# Designing a Nanobody Against a Sarcosine Oxidase Gamma Family Protein

The target is a sarcosine oxidase subunit gamma family protein from unclassified *Streptomyces*; the sequence may cover only one domain of it. The binder is a nanobody. Residues are numbered sequentially along each chain as shown.

Target: MADTAQLARQRSPLAHVADRLAAATRSSGGAVRLAEVPFLAQVNVRVDAKSAAADAVGLALGFQLPLEPDTTVRTEDMTVVWLGPDEWLVMGRPGAQRDLESRIRSAAGDEHVSVTGVSAQRTTLARDETRAGFWVLVRSCFAGYVADWLLDAAVEYRV

Starting nanobody: EVQLVESGGGLVQPGGSLRLSCAASGYPISDLSVGWYRQAPGKGREFVAAILRSGKTLYADSVKGRFTISRDNSKNTVYLQMNSLRAEDTAVYYCAALGRGINPYPYWGQGTQVTVSS

This is the structural model for those sequences.
């Protein structure tokens, strides 16, 4: 039973609940929008934040790597998440992983920068309550449980 | 607040040269990492070249050997010397300085048009 449900989820982690997420959005009149944002490119970057390499990576991507704990930077085509003093998750459009890795490595040159593709490790649930949308990054194996929890919570907003 | 103003764009024939200027105000250019970007119609903005606070320079592969970025601290200005121009270099060119302190978003200039055409 649980194994069968997990096998059915292999395309994207939340494909099996897409209709339920859409229905919750409609029944709230748009007050709560729930959707999977699947297959995002995800690249883990480790670099000394004070180094010239961190500036070079930032310029190559078009922004400064965020330095404040628990902050993110969003551009039209990328989201960058601070994970620690020397660690960031760079998220981009599906299929962009190799391009992002190449741009980051090229900018870093011979400097100490770790660049690792991690696109399969997490999927993203988008929750948007009027003006205050946010993303929940969830390990793929737990995504179904988190989605069920959010769907249950969304019942409060049915109109 | 950092303000950046680009100038030096124009119409030029293939093989020609232009020098773009990015004049900064409100902060010393020597303390900023500054990049040049370009955007052709219907395309995303792409990185061209940068000069870091340290003075280190970076170039996109498509412009290496043809473009040179430099900085004149006395004029608070970053330059992009563009040689051997090709039709594919046609775009609006923007300079941007990295955010300072807690602001991760760049300060952008208004852009200057470069057109390479026979």
């Amino acid at each position: 039973m649980a194994d069968t449900a997990q096998l059915a989820r292999q395309r994207s982690p939340l494909a099996h609940v897409a209709d339920r997420l859409a229905a919750a959005t409609r029944s709230s009149g748009g007050a709560v929008r729930l959707a999977e944002v699947p297959f995002l490119a995800q690249v883990n970057v480790r670099v000394d934040a004070k180094s010239a390499a961190a500036d070079a990576v930032g310029l190559a991507l078009g922004f400064q790597l965020p330095l404040e704990p628990d902050t993110t930077v969003r551009t039209e085509d990328m989201t960058v998440v601070w994970l620690g003093p020397d660690e960031w998750l760079v998220m981009g459009r599906p299929g962009a992983q190799r391009d992002l890795e190449s741009r980051i490595r090229s900018a870093a040159g011979d400097e100490h920068v770790s660049v690792t593709g991690v696109s399969a490790q997490r999927t993203t649930l988008a929750r948007d309550e009027t003006r205050a949308g946010f993303w929940v990054l969830v390990r793929s194996c737990f995504a179904g449980y988190v989605a069920d929890w959010l769907l249950d919570a969304a019942v409060e907003y049915r109109v | 607040e950092v303000q950046l103003v680009e100038s030096g764009g124009g119409l030029v024939q293939p093989g020609g040269s232009l020098r773009l200027s990015c004049a900064a105000s409100g902060y010393p250019i020597s303390d900023l990492s500054v990049g040049w970007y370009r955007q052709a119609p219907g395309k995303g903005r792409e990185f061209v070249a940068a000069i870091l606070r340290s003075g280190k320079t970076l170039y996109a592969d498509s412009v290496k050997g043809r473009f040179t970025i430099s900085r004149d601290n006395s004029k608070n200005t970053v330059y992009l010397q563009m040689n051997s121009l090709r039709a594919e270099d046609t775009a609006v060119y923007y300079c941007a300085a990295l955010g300072r302190g807690i602001n991760p978003y760049p300060y952008w200039g208004q852009g200057t048009q470069v057109t390479v055409s026979s």

Every structure here is a computer model, and every binding outcome is a prediction made by scoring such models, not a measurement.

## The CDR3 tip and CDR2

The first design, I102P/P104G, changed two residues in CDR3 of the starting nanobody, which was the first incumbent. I102 rested against the target's E68. P104 shared a backbone-to-backbone hydrogen bond with Q64 and also sat against Q64 and V73. Here's my read on I102P/P104G: probably a large loss in affinity. The model never settled on a trustworthy placement, so there are no new contacts to read. One possible factor is that glycine has no side chain to cover V73, but the pair was tested together. The starting design stayed the incumbent.

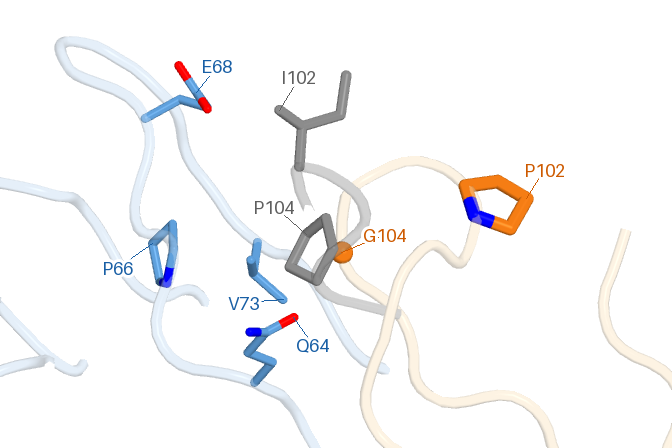
Close-up of I102P/P104G with target residues Q64, P66, E68 and V73; old side chains are gray, new ones orange and target residues blue. Dashes in these pictures mark polar contacts in a single prediction; the text follows the consensus of the predictions, so the two can differ.

Next came P104R/Y105N, also in CDR3. P104 had the Q64 and V73 contacts just described, while Y105 lay against V73 and its side chain hydrogen-bonded to the backbone of R74. Variant P104R/Y105N is predicted to be strongly affinity-lowering. Again the modelled interface was too uncertain to interpret. Arginine is charged and asparagine is small and polar, so both are probably poor partners for the oily V73. The incumbent was unchanged.

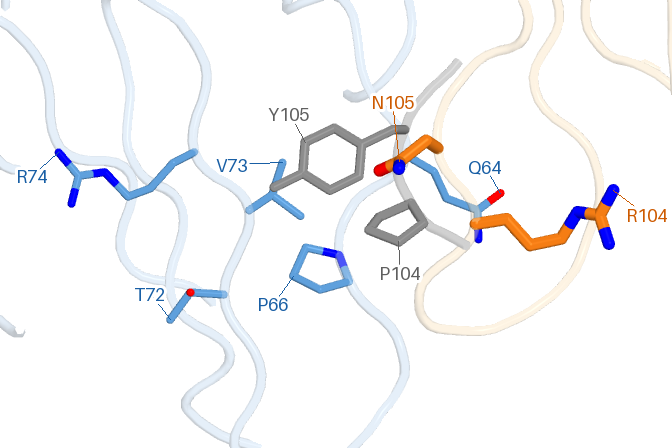
Close-up of P104R/Y105N, laid onto the earlier design's pose, with target residues Q64, P66, T72, V73 and R74.

R53W/P106M paired a CDR2 mutation with a CDR3 one. R53 formed a salt bridge with the target's D55, and P106 sat against F63. Tagged R53W/P106M, the binder is now predicted to bind the target more readily, by a clear margin. W53 gave up the salt bridge but kept a hydrogen bond to D55 and spread over S51 and A52. M106 covered G62 as well as F63, and L58 picked up A107. The tip of CDR3 shifted, too: P104 lost its hydrogen bond with Q64, and both P104 and Y105 came away from V73. The extra nonpolar surface from the two larger side chains may have outweighed those losses, though neither mutation was isolated. This design became the incumbent.

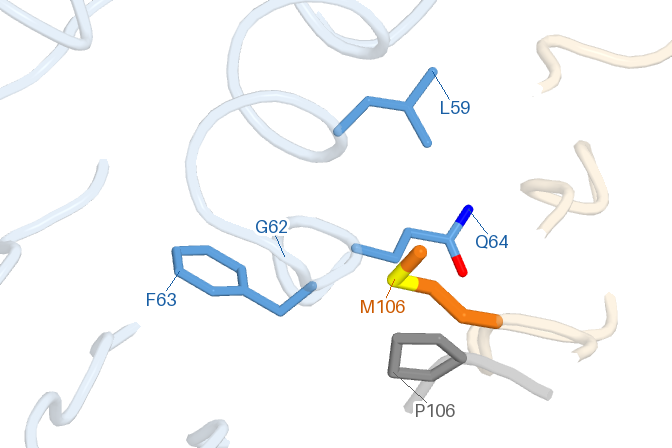
Close-up of P106M with target residues L59, G62, F63 and Q64.

## CDR1 and its neighbors

S33Y/L52V touched CDR1 and CDR2. S33 hydrogen-bonded to D55 and rested against it; L52 nestled among A52, D55 and A56. Computed against the incumbent, S33Y/L52V came out strongly negative for predicted binding. No reliable interface emerged. Tyrosine is far larger than serine and valine is smaller than leucine, so either swap could have upset the fit. The incumbent stood.

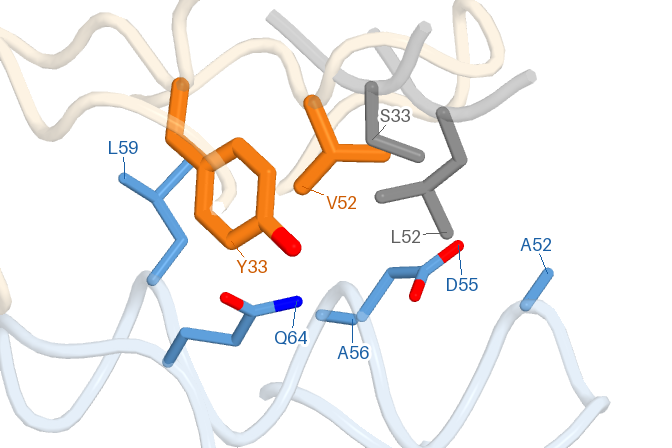
Close-up of S33Y/L52V with target residues A52, D55, A56, L59 and Q64.

S33V/Y105F returned to CDR1, this time with a CDR3 partner. S33 still had its D55 contacts, while Y105 now reached Q64 through a backbone hydrogen bond. Here's my read on S33V/Y105F: probably a large loss in affinity. The model offered no dependable pose. Valine cannot hydrogen-bond to D55 through its side chain, which may be part of the story, but the pairing leaves the cause open. The incumbent was retained.

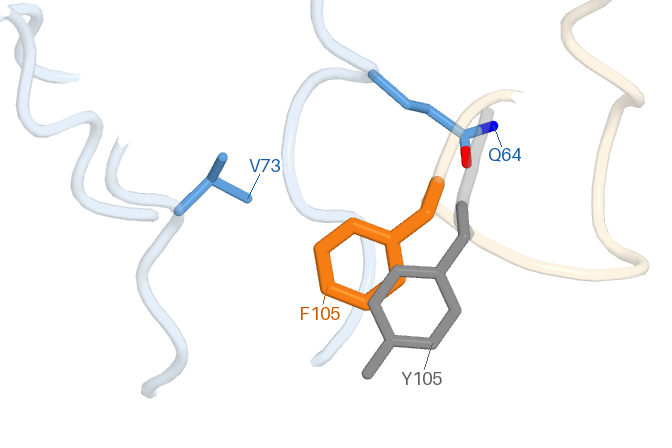
Close-up of Y105F, laid onto the earlier design's pose, with target residues Q64 and V73.

L58M/L98S swapped two leucines, one in CDR2 and one in CDR3. L58 sat against A56 and A107; L98 covered D55, L59 and Q64. Variant L58M/L98S is predicted to be affinity-lowering, by a clear but not drastic margin. M58 kept both of its predecessor's neighbors. S98 made a hydrogen bond to D55 but lost contact with L59 and Q64. Serine's small, polar side chain is the likelier weak point, though the two mutations were never separated. The incumbent remained in place.

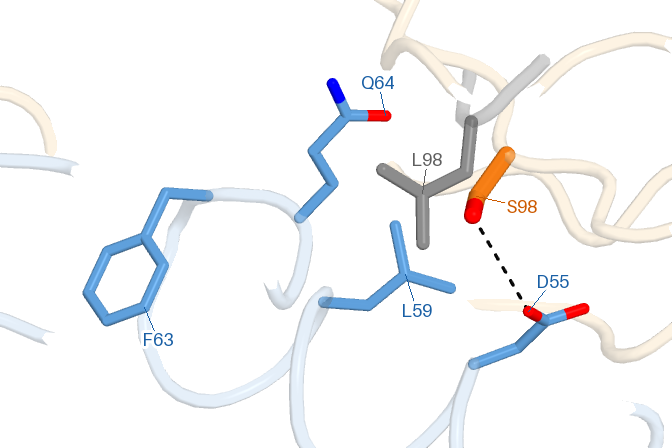
Close-up of L98S with target residues D55, L59, F63 and Q64.

G35I/Y105Q altered a CDR1 glycine and the CDR3 tyrosine. G35 made only glancing contact with L59, and Y105 held Q64 through its backbone. Tagged G35I/Y105Q, the binder is predicted to bind the target much less readily. The interface could not be modelled with confidence. Isoleucine adds bulk where glycine had no side chain at all, which may have crowded the interface. The design was not carried forward.

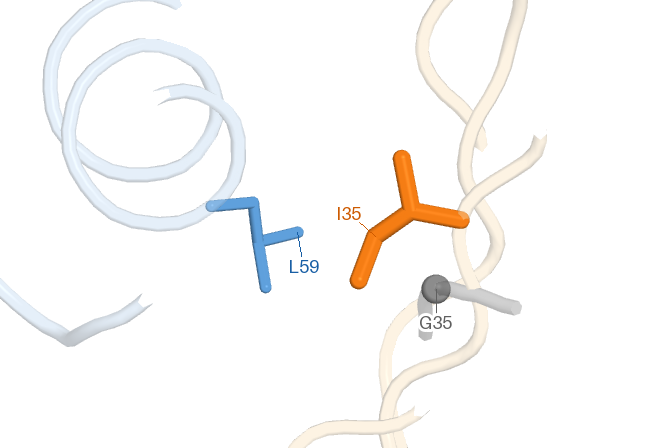
Close-up of G35I with target residue L59.

S33A/N103H combined CDR1 with CDR3. S33 had its hydrogen bond to D55, whereas N103 only grazed Q64. Computed against the incumbent, S33A/N103H was strongly negative for predicted binding. Once more, no firm pose appeared. Alanine is close to serine in size but lacks the hydroxyl, so losing the polar link to D55 is a reasonable suspect; histidine's part is unknown. The incumbent held its place.

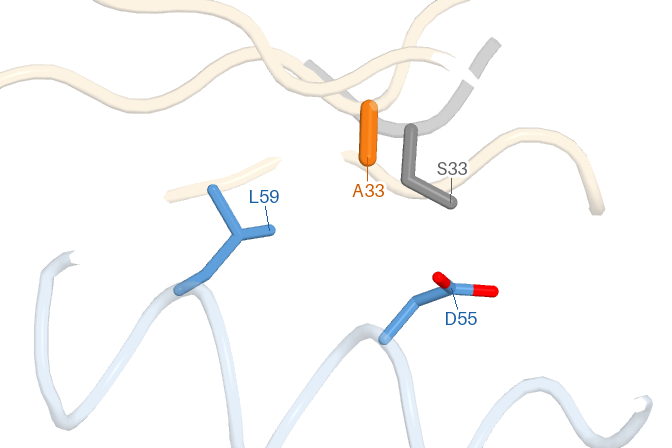
Close-up of S33A with target residues D55 and L59.

## CDR2 and the residues around it

A50L/K56M changed two CDR2 positions. A50 sat against L59, while K56 lay at the fringe, just reaching A108 and E111. Here's my read on A50L/K56M: probably a clear loss in affinity. L50 kept L59 and added A60, M106 gained L59, and M56 only brushed A107. Elsewhere, W53 let go of S51 and L58 let go of A56. The larger leucine may have pushed its neighbors out of place, offsetting what it gained. The incumbent was unchanged.

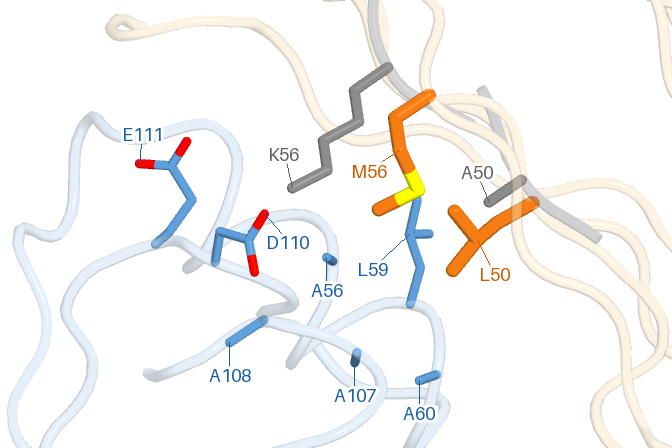
Close-up of A50L/K56M with target residues A56, L59, A60, A107, A108, D110 and E111.

K56R/Y105G went back to position 56 in CDR2 and position 105 in CDR3. K56 had its marginal contacts with A108 and E111, and Y105 its backbone hydrogen bond to Q64. Variant K56R/Y105G is predicted to be affinity-enhancing, by a clear margin. R56 formed a salt bridge with E111 and a hydrogen bond to the backbone of A107. G105 kept the bond to Q64, as a backbone contact can without a side chain. R100, itself unmutated, gained a salt bridge with D55 and a hydrogen bond to the backbone of A49. Opposite charges meeting at E111 and D55 probably helped, though the share owed to each mutation is unknown. This design became the new incumbent.

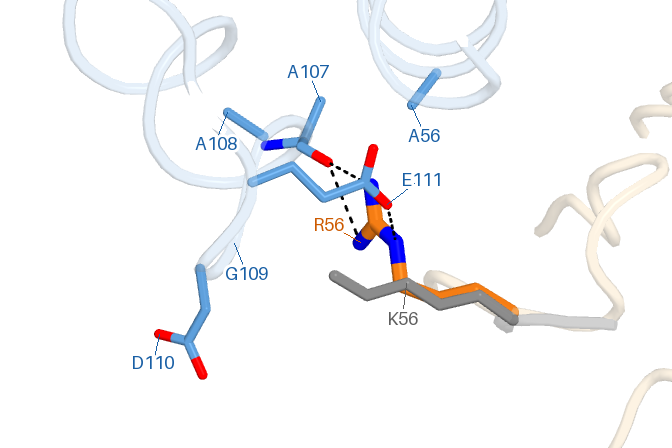
Close-up of K56R with target residues A56, A107, A108, G109, D110 and E111.

L52Y/R56L stayed within CDR2. L52 sat among A52, D55 and A56, and R56 held E111 and the backbone of A107. Tagged L52Y/R56L, the binder is predicted to bind the target much less readily. The model gave no pose worth interpreting. Leucine cannot form a salt bridge with E111, and tyrosine is bulkier than the leucine it replaced; either could matter. The incumbent stayed.

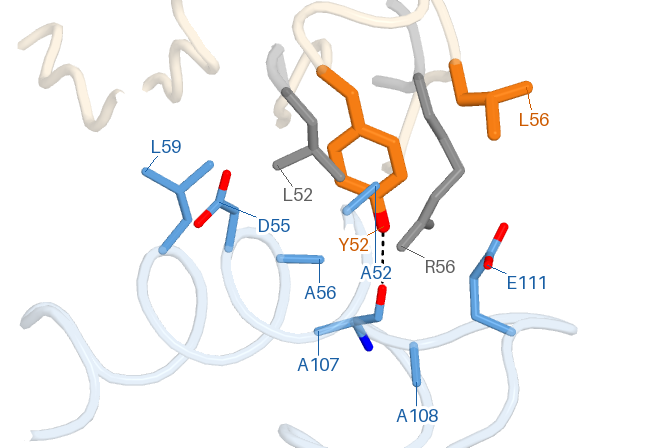
Close-up of L52Y/R56L with target residues A52, D55, A56, L59, A107, A108 and E111.

G35R/G105R placed arginine at two glycines. G35 skimmed L59, and G105 held Q64 through its backbone. Computed against the incumbent, G35R/G105R was strongly negative for predicted binding. The placement was again unreliable. A long, charged side chain beside the oily L59 is a plausible problem, but position 105 changed as well. The incumbent was kept.

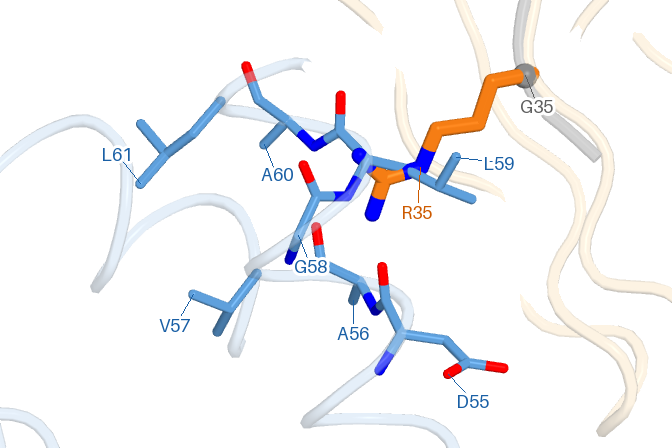
Close-up of G35R, laid onto the earlier design's pose, with target residues D55, A56, V57, G58, L59, A60 and L61.

L52W/R56V revisited the same CDR2 pair, with L52 among A52, D55 and A56 and R56 bound to E111 and A107. Here's my read on L52W/R56V: probably a large loss in affinity. No trustworthy contacts could be read from the model. Valine is uncharged and tryptophan is much larger than leucine, so both positions remain suspects. The incumbent did not change.

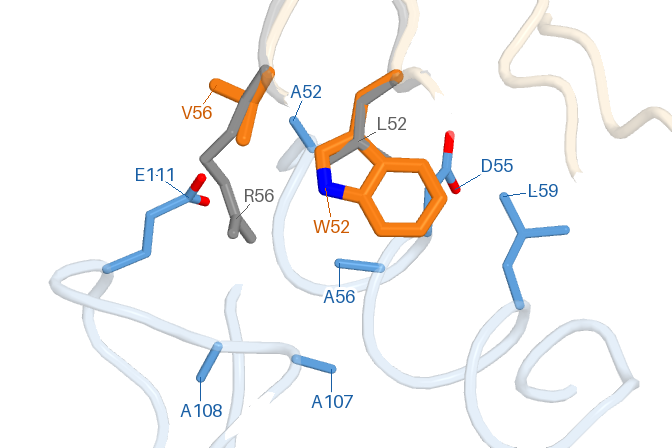
Close-up of L52W/R56V, laid onto the earlier design's pose, with target residues A52, D55, A56, L59, A107, A108 and E111.

## The D55 neighborhood

L52F/W53H mutated adjacent CDR2 residues. L52 had its usual three neighbors, and W53 covered S51 and A52 while hydrogen-bonding to D55. Variant L52F/W53H is predicted to be strongly affinity-lowering. This time there were contacts to compare. F52 moved to A56 and L59, H53 kept only a light touch on A52, and L58 gained the target's S106. S33 lost D55 altogether, and R56 lost its salt bridge with E111. The smaller histidine probably covered less surface than tryptophan, but the damage spread well beyond it. The incumbent stood.

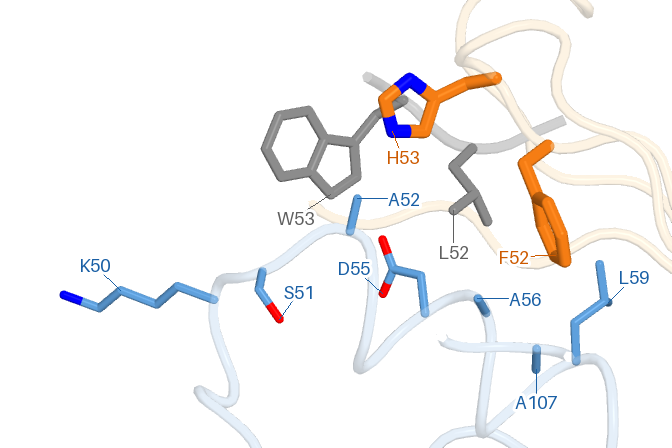
Close-up of L52F/W53H with target residues K50, S51, A52, D55, A56, L59 and A107.

R100V/M106Q changed two CDR3 residues. R100 formed the salt bridge with D55 and bonded to the backbone of A49; M106 rested on G62 and F63. Tagged R100V/M106Q, the binder is predicted to bind the target less readily, by a clear margin. V100 had no lasting contact with the target, and Q106 kept F63 but lost G62. Uncharged valine cannot replace the salt bridge, a likely contributor, though glutamine's more polar side chain may have hurt as well. This design was not carried forward.

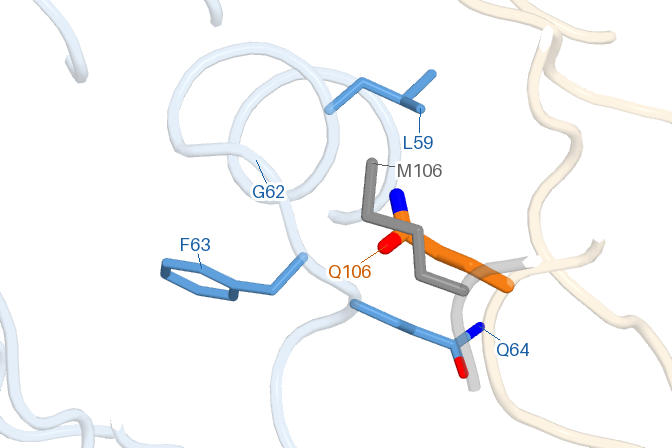
Close-up of M106Q with target residues L59, G62, F63 and Q64.

## The final interface

The best design overall was therefore the K56R/Y105G one, which also carries R53W/P106M. It is predicted to bind far better than the starting nanobody.

Final nanobody: EVQLVESGGGLVQPGGSLRLSCAASGYPISDLSVGWYRQAPGKGREFVAAILWSGRTLYADSVKGRFTISRDNSKNTVYLQMNSLRAEDTAVYYCAALGRGINPGMYWGQGTQVTVSS

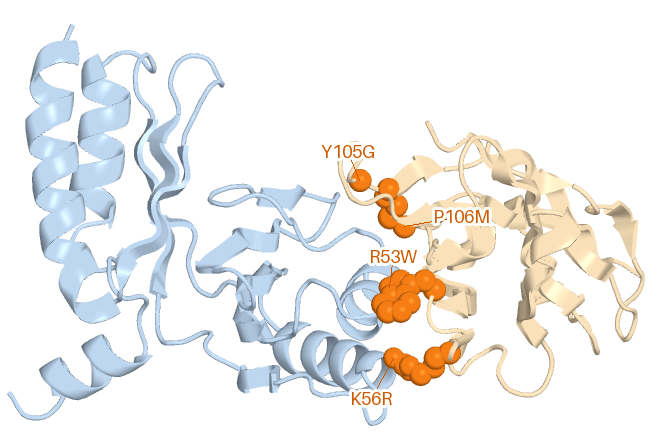
The whole final complex, with the target in pale blue, the binder in pale orange and the side chains that differ from the start as orange spheres.

## What this target wants from a binder

The predictions favor a mostly nonpolar interface pinned by a few charged and polar contacts. D55 on the target is the hub: in the final model, the binder's S33, W53 and R100 all bond to it. Position 33 seems to want a small side chain with a hydroxyl, since tyrosine, valine and alanine all fared badly, though always alongside another mutation. At position 53, a broad aromatic that can also hydrogen-bond looks best.

Position 52 favors leucine; valine and three aromatics all came with large predicted losses, again in pairs. Leucine at 98 and a small residue at 50 also look worth keeping, as does glycine at 35, where both larger side chains coincided with large losses. At position 106, methionine suits the patch around G62 and F63.

Position 56 calls for arginine, facing E111, and the uncharged replacements all accompanied losses. R100 offers a similar charge match to D55. Position 105 appears to work through its backbone, so glycine is enough there.

What to avoid, then, is bulk at 35 and 50, lost charge at 56 and 100, and polar swaps at 98. Because every design changed two residues at once, these are well-grounded suspicions rather than isolated effects.